Client: What chemical problem does this site on the host attachment protein from Beijerinckiaceae pose?

Consultant: Its strands mix greasy side chains with charged ones, beside exposed backbone and loops. A binder must cover the hydrocarbon without leaving polar groups buried and unpaired. Every structure and effect on binding here comes from computation, not experiment.

Client: The target sequence is: MHTRVRNRDWMVVCDDRKAIILENEGDAEYPILAVREVMEHASLANRDLDSDKPGRVWESATTARSAIEPADHHDLDEQSFLSDVAERLDALLAASRLQHLIMVAPPRALGVLRKLYSPALRSAIRAEVDQDLVKAPVGELEGKFAVR

My starting nanobody, numbered sequentially like the target, is: QVQLVESGGGLVQAGGSLRLSCAASGNTFSTVLVGWYRQTPGSQRELVASIFFDGDGNAGNTNYVDSVKGRFTISGDNAKNTVYLQMSSLKPEDTAVYYCNLDDLGARDSDEYDYWGQGTQVTVSS

Modelled complex:
Amino acid sequence: MHTRVRNRDWMVVCDDRKAIILENEGDAEYPILAVREVMEHASLANRDLDSDKPGRVWESATTARSAIEPADHHDLDEQSFLSDVAERLDALLAASRLQHLIMVAPPRALGVLRKLYSPALRSAIRAEVDQDLVKAPVGELEGKFAVR
Amino acid sequence: QVQLVESGGGLVQAGGSLRLSCAASGNTFSTVLVGWYRQTPGSQRELVASIFFDGDGNAGNTNYVDSVKGRFTISGDNAKNTVYLQMSSLKPEDTAVYYCNLDDLGARDSDEYDYWGQGTQVTVSS
Repeated sequence: MHTRVRNRDWMVVCDDRKAIILENEGDAEYPILAVREVMEHASLANRDLDSDKPGRVWESATTARSAIEPADHHDLDEQSFLSDVAERLDALLAASRLQHLIMVAPPRALGVLRKLYSPALRSAIRAEVDQDLVKAPVGELEGKFAVR
Repeated sequence: QVQLVESGGGLVQAGGSLRLSCAASGNTFSTVLVGWYRQTPGSQRELVASIFFDGDGNAGNTNYVDSVKGRFTISGDNAKNTVYLQMSSLKPEDTAVYYCNLDDLGARDSDEYDYWGQGTQVTVSS
């Protein structure tokens, strides 16, 4: 079963660090995916961000405190970024800039995103595709999602 | 073939300002993401800021790491194929080599879509 991207459907291709937000200006047989936005998140661990905060960098001179805060800094960054992606999609929905979309992301990112979808965003998603396509050029995406 | 040339780095006191420039040749800014990364010795390169240019060459959304929000501004001059990073309120923690990156999202050859400059040193003294 092939996922179809219809005329004026949007496509979101993301992972834990980047989201490429596209709109199909073509149709399902001949997609024309125009990139509208590219969101990126720095992979700064909390420790890099905390180097600006009083005490956090100095407190990590004690190894035990770093071990006690095992909050996976990558998981927190990923959750924050994917929350920002979901919020941006909600804003686009509220502005009537998009109506329906295909969500394309690796399984772990989809798992996080599903917990973040608003009811409106969940209703707008036509399909989820569990692939890591963030590095695919637009032409490859167009070919992959075209109905022969 | 794309070439990226950074300029504008140097030594500056904390609280000061610098403006980095990244001039691109061999590419027009169309469906590209252009950004600044920084690296300290022994660490991975990390995103600082990026700016998207759409298929018409118009500047789109920008992205920033949290630690530079409100202090750094990324902008582009499409007529000059140049992206700038205006850095204000600089801190010693901003000391790093800064690299320009261009990600050609519209590329048809997956082997030639990610380009890097040589880097420019920024040193912030307290």

How would the first step, Ser50→Asn in the binder's CDR2, change the interaction?

Consultant: It is predicted to weaken it. Asparagine keeps serine's hydrogen bond to target Glu40, but the binder shifts and its Leu33 leaves that glutamate. The longer side chain may fit less well.

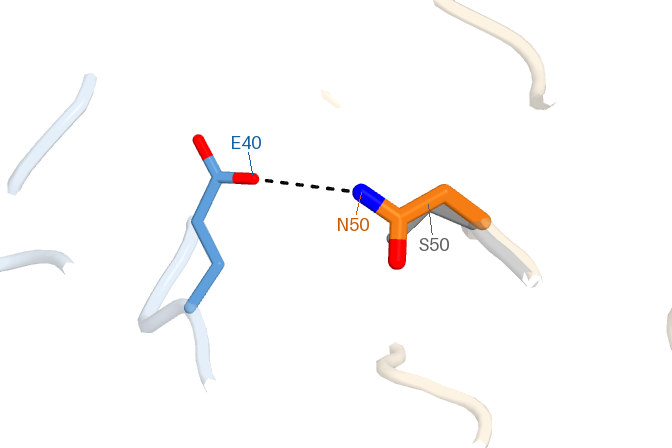
Ser50→Asn beside target Glu40, with the old side chain gray, the new one orange and target residues blue. These views use one predicted model apiece and draw its polar contacts as dashes; only those that persist from model to model count as bonds in the text.

Client: What is the impact of Asp109→Ser, in CDR3, on binding strength?

Consultant: Predicted strength increases, making this the running best. The pose shifts, but neither residue steadily touches the target, so contacts don't explain the gain.

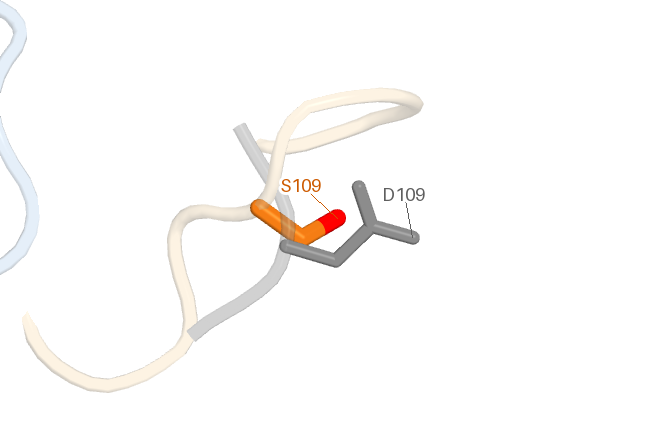
Asp109→Ser, with no target residue close enough to draw.

Client: Is binding lost with Thr31→Ala, in CDR1?

Consultant: Yes, predicted binding declines sharply. Threonine rests against target Val35, while alanine makes no steady contact. CDR3 gains contacts as the binder moves, but framework Asn63 loses its hydrogen bond to the backbone of target Val38. Threonine's extra bulk probably helps seat the binder.

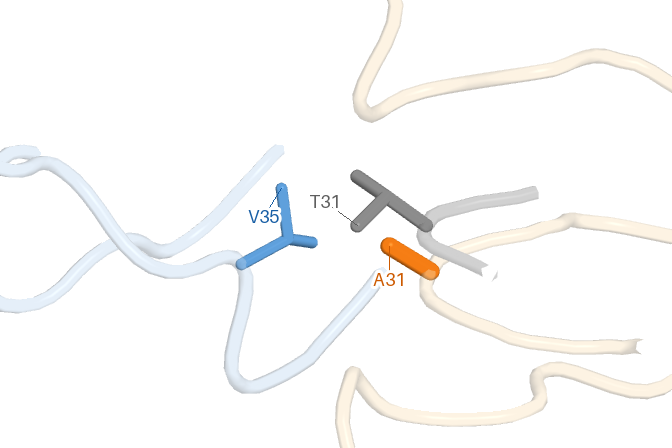
Thr31→Ala beside target Val35.

Client: Would Phe52→Tyr, in CDR2, hurt the binder's grip?

Consultant: Yes, it is expected to weaken binding greatly. Phenylalanine lies along the target strand from Val35 to Val38. Tyrosine yields no reliable pose, so I can only suggest that its hydroxyl is hard to accommodate.

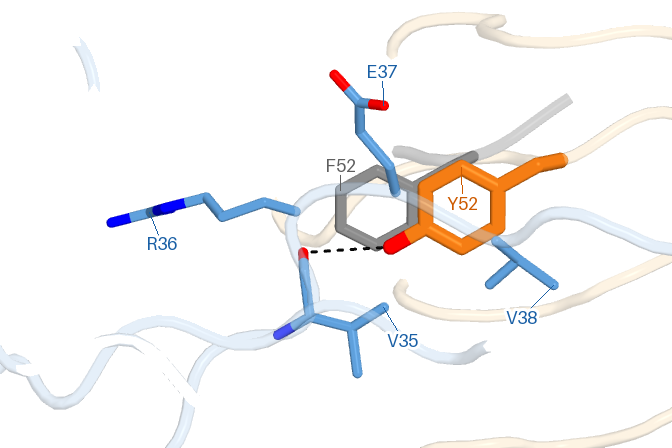
Phe52→Tyr with target Val35, Arg36, Glu37 and Val38.

Client: In the model, does Leu105→Tyr, in CDR3, tighten or loosen the complex?

Consultant: It loosens the modelled complex. Leucine only grazes target Ile20, Val35 and Val38; tyrosine presses against them and hydrogen-bonds to target Lys18. However, binder Leu33 and Asn61 lose their packing on target Glu40 and Glu37, respectively. The ring may win its contacts by displacing the binder.

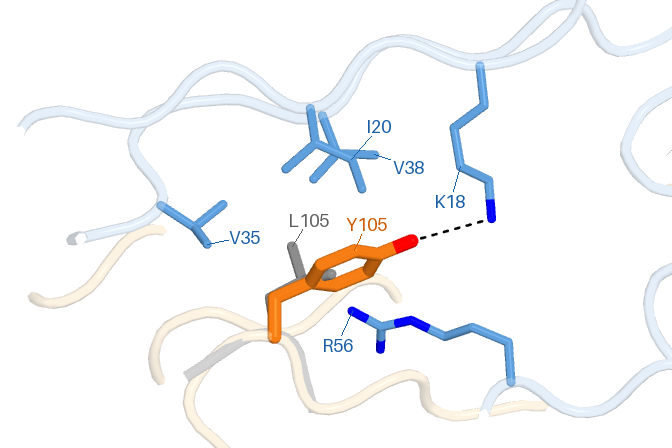
Leu105→Tyr with target Lys18, Ile20, Val35 and Val38.

Client: Should I prioritize Phe52→Tyr together with Arg108→Tyr, in CDR3?

Consultant: No, predicted binding falls steeply. Tyr52 hydrogen-bonds to the backbone of target Val35 but lacks phenylalanine's contact with Glu37. Tyr108 gives up arginine's hydrogen bonds to the backbone of target Lys135 and Ala136, and just brushes Pro137. Since Phe52→Tyr alone is very costly, the second replacement need not be responsible.

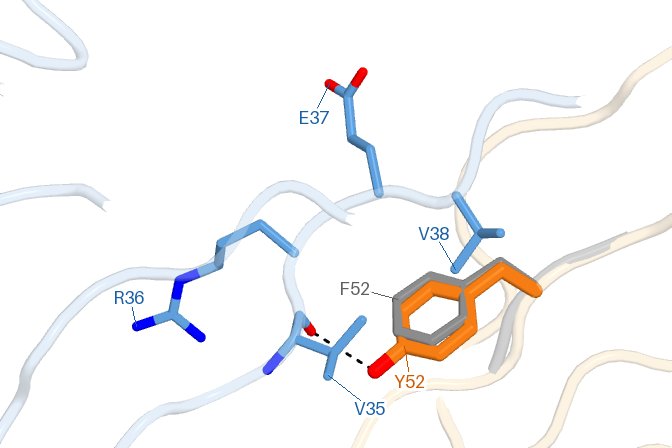
Phe52→Tyr with target Val35, Arg36, Glu37 and Val38.

Client: How would Phe52→Asp change the interaction?

Consultant: It would weaken it greatly in the model, and no dependable pose emerges. Aspartate removes the ring and could put negative charge near target Glu37. Taken with tyrosine, this suggests the strand prefers a broad, wholly nonpolar partner.

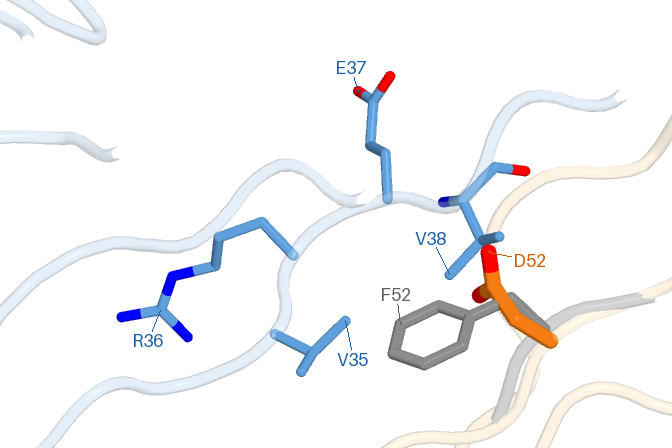
Phe52→Asp laid onto the earlier pose, with target Val35 through Val38.

Client: What do Ser50→Asp and Arg108→Met together do to binding strength?

Consultant: Computed strength decreases greatly, leaving the pose uncertain. Aspartate might repel target Glu40, serine's partner, while methionine cannot make arginine's side-chain hydrogen bonds. This step cannot separate the two effects.

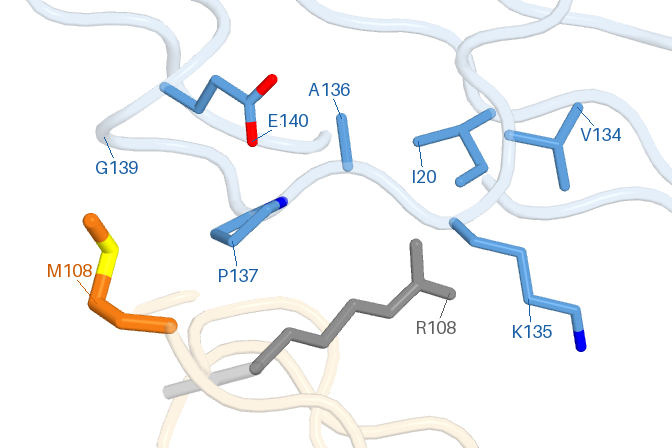
Arg108→Met laid onto the earlier pose, with target Lys135, Ala136 and Pro137.

Client: Is binding lost with Leu105→Phe and Tyr113→Leu, both in CDR3?

Consultant: Yes, predicted binding drops a long way. Both old residues touch the target only lightly. Phe105 now meets target Lys18, Ile20 and Val38, and Leu113 meets Pro137, but binder Asn63 loses contacts with target Val38, Met39 and Glu40. As with Tyr105, a ring may unseat the binder, though Leu113 could contribute.

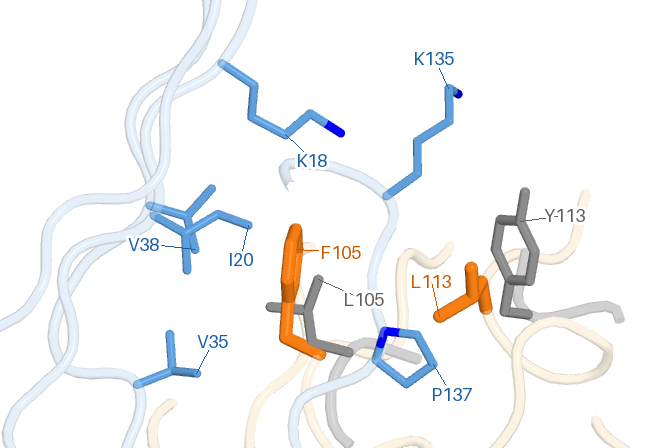
Leu105→Phe and Tyr113→Leu with target Lys18, Ile20, Val38 and Pro137.

Client: Would Ser50→Thr hurt the grip?

Consultant: Yes, modelled binding weakens severely. Threonine retains a hydroxyl, yet loses the hydrogen bond and hardly reaches target Glu40; binder Leu33 leaves that residue too. The added methyl may crowd the spot or misdirect the hydroxyl.

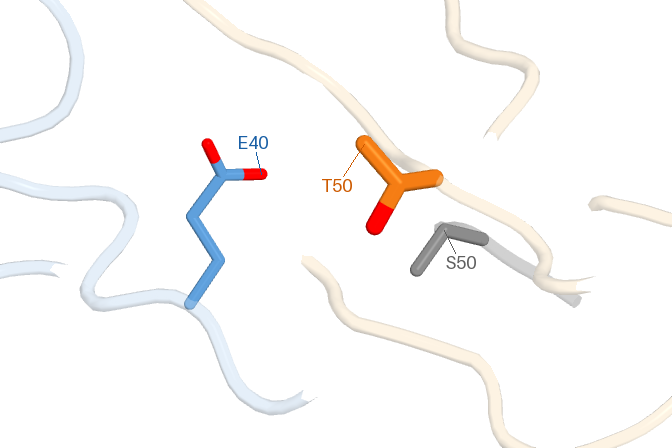
Ser50→Thr beside target Glu40.

Client: Do Arg108→Ile and Asp114→Ser, both in CDR3, tighten or loosen the complex?

Consultant: They tighten the modelled complex, and both carry forward with Ser109 as the running best. Ile108 abandons arginine's contacts with the target loop from Lys135 to Pro137, and position 114 has no steady contact before or after. The pose shifts and binder Leu105 settles against target Ile20. CDR3 may sit better, but neither replacement can be credited alone.

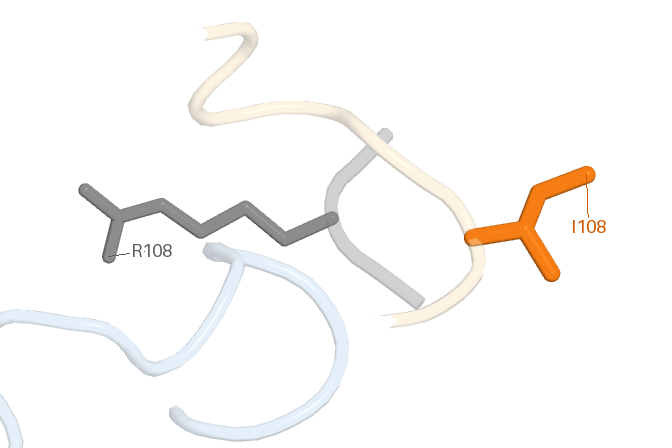
Arg108→Ile, with no target residue close enough to draw.

Client: Should I prioritize Ala107→Arg, in CDR3?

Consultant: No, expected binding falls sharply. Alanine skims target Pro137; arginine leans on it and hydrogen-bonds to the backbone of Lys135. Meanwhile binder Tyr113 loses its packing on both, and binder Leu105 leaves target Ile20. Arginine seems to displace more useful contacts.

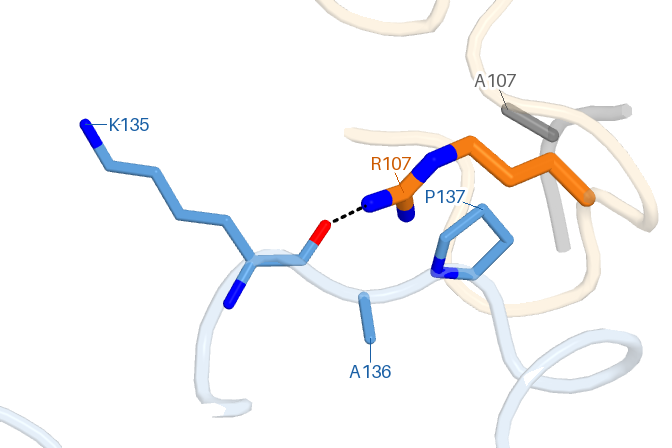
Ala107→Arg with target Lys135, Ala136 and Pro137.

Client: How would Leu33→Phe, in CDR1, with Ser50→Thr change the interaction?

Consultant: They are predicted to weaken it greatly. Phe33 keeps leucine's contacts with target Val38 and Glu40 and adds Lys18. Thr50 again loses the hydrogen bond to target Glu40, and binder Asn63 detaches from target Met39 and Glu40. Threonine is already costly alone, so phenylalanine's own effect is unclear.

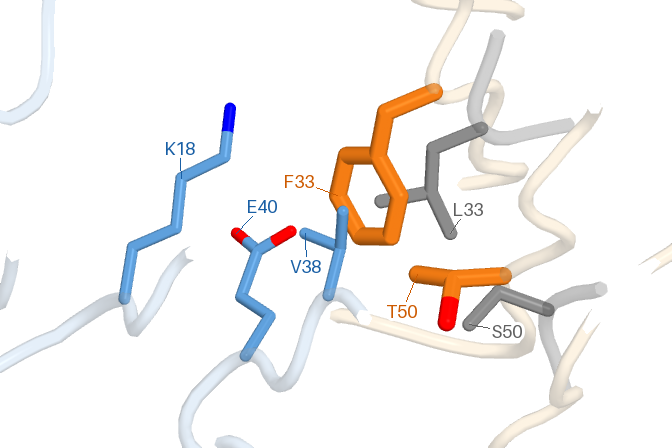
Leu33→Phe and Ser50→Thr with target Lys18, Val38 and Glu40.

Client: What is the impact of Ala107→Asp with Tyr113→Phe?

Consultant: Predicted binding strength decreases. Position 107 still only skims target Pro137. In the running best, Tyr113 hydrogen-bonds to the backbone of target Val134 and rests on Lys135 and Pro137; phenylalanine holds none of these. Binder Leu105 also leaves target Ile20. The hydroxyl may anchor the ring, although aspartate could share responsibility.

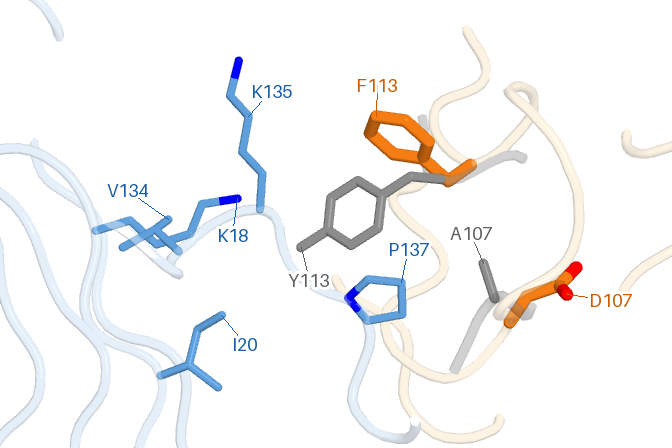
Tyr113→Phe and Ala107→Asp with target Val134, Lys135 and Pro137.

Client: Is binding lost with Ser50→Ala and Leu105→Arg?

Consultant: Yes, computed binding declines steeply, with no trustworthy pose. Alanine lacks the hydroxyl that pairs with target Glu40, and arginine brings charge to where leucine covers target Ile20 and Val35. Either could account for it.

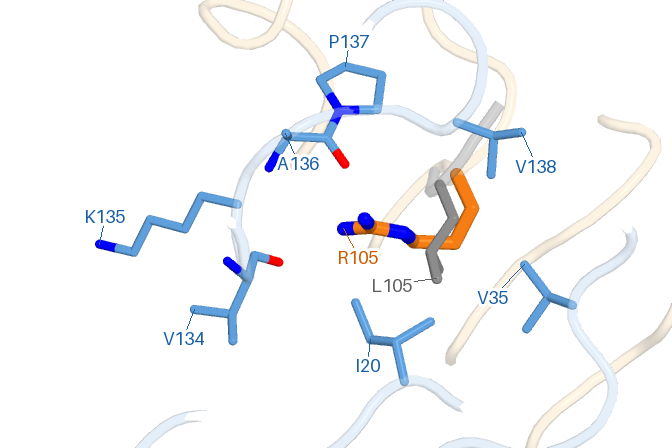
Leu105→Arg laid onto the earlier pose, with target Ile20, Val35 and Val138.

Client: Would Leu33→Tyr with Tyr113→Leu hurt the grip?

Consultant: Yes, they are expected to weaken binding. Tyr33 adds contact with target Lys18 and a hydrogen bond to Glu40, but binder Ser50 loses its own bond to that glutamate, suggesting competition. Leu113 still touches target Lys135 and Pro137 but lacks the bond to Val134. Both replacements may matter.

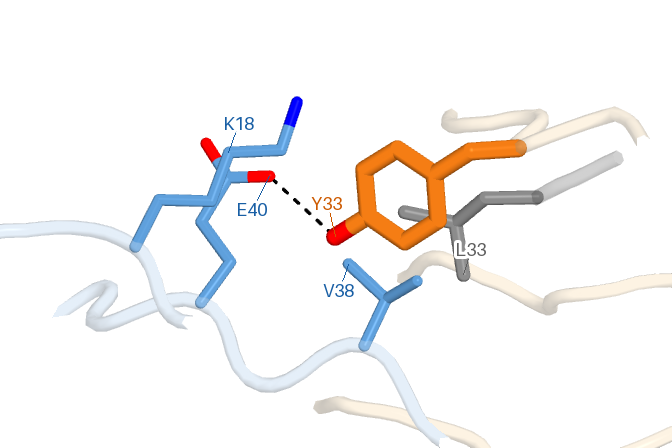
Leu33→Tyr with target Lys18, Val38 and Glu40.

Client: Which design comes out best overall?

Consultant: The one carrying Arg108→Ile, Asp109→Ser and Asp114→Ser. Its predicted binding is far better than the start's, with a confidently modelled interface, although none of these three residues steadily touches the target.

Its sequence is: QVQLVESGGGLVQAGGSLRLSCAASGNTFSTVLVGWYRQTPGSQRELVASIFFDGDGNAGNTNYVDSVKGRFTISGDNAKNTVYLQMSSLKPEDTAVYYCNLDDLGAISSDEYSYWGQGTQVTVSS

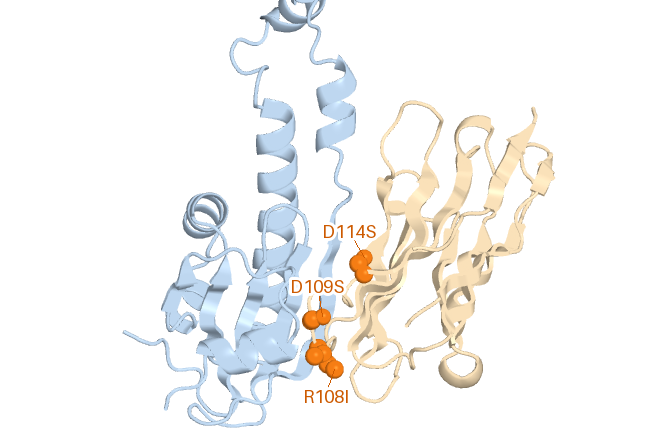
The final complex, with the target pale blue, the binder pale orange and side chains that differ from the start as orange spheres.

Client: So what does this target want from a binder?

Consultant: Along the target strand from Val35 to Glu40, the predictions favor binder Thr31 against Val35, the nonpolar ring of Phe52 across Val35 to Val38, and a small hydrogen-bond donor, Ser50, facing Glu40. Binder Leu33 covers target Val38 and Glu40, while framework Asn61 and Asn63 hydrogen-bond to the strand's backbone.

In CDR3, the favored design pairs Asp103 with target Lys18, places aliphatic Leu105 on target Ile20 and Val35, and holds the target's Val134 to Pro137 loop with Tyr113. It keeps position 107 small and positions 108, 109 and 114 uncharged.

The predictions argue against trimming Thr31, adding polarity at 52, enlarging Ser50, or placing tyrosine at 105 or arginine at 107. They repeatedly disfavor designs that gain a local contact while losing established ones elsewhere.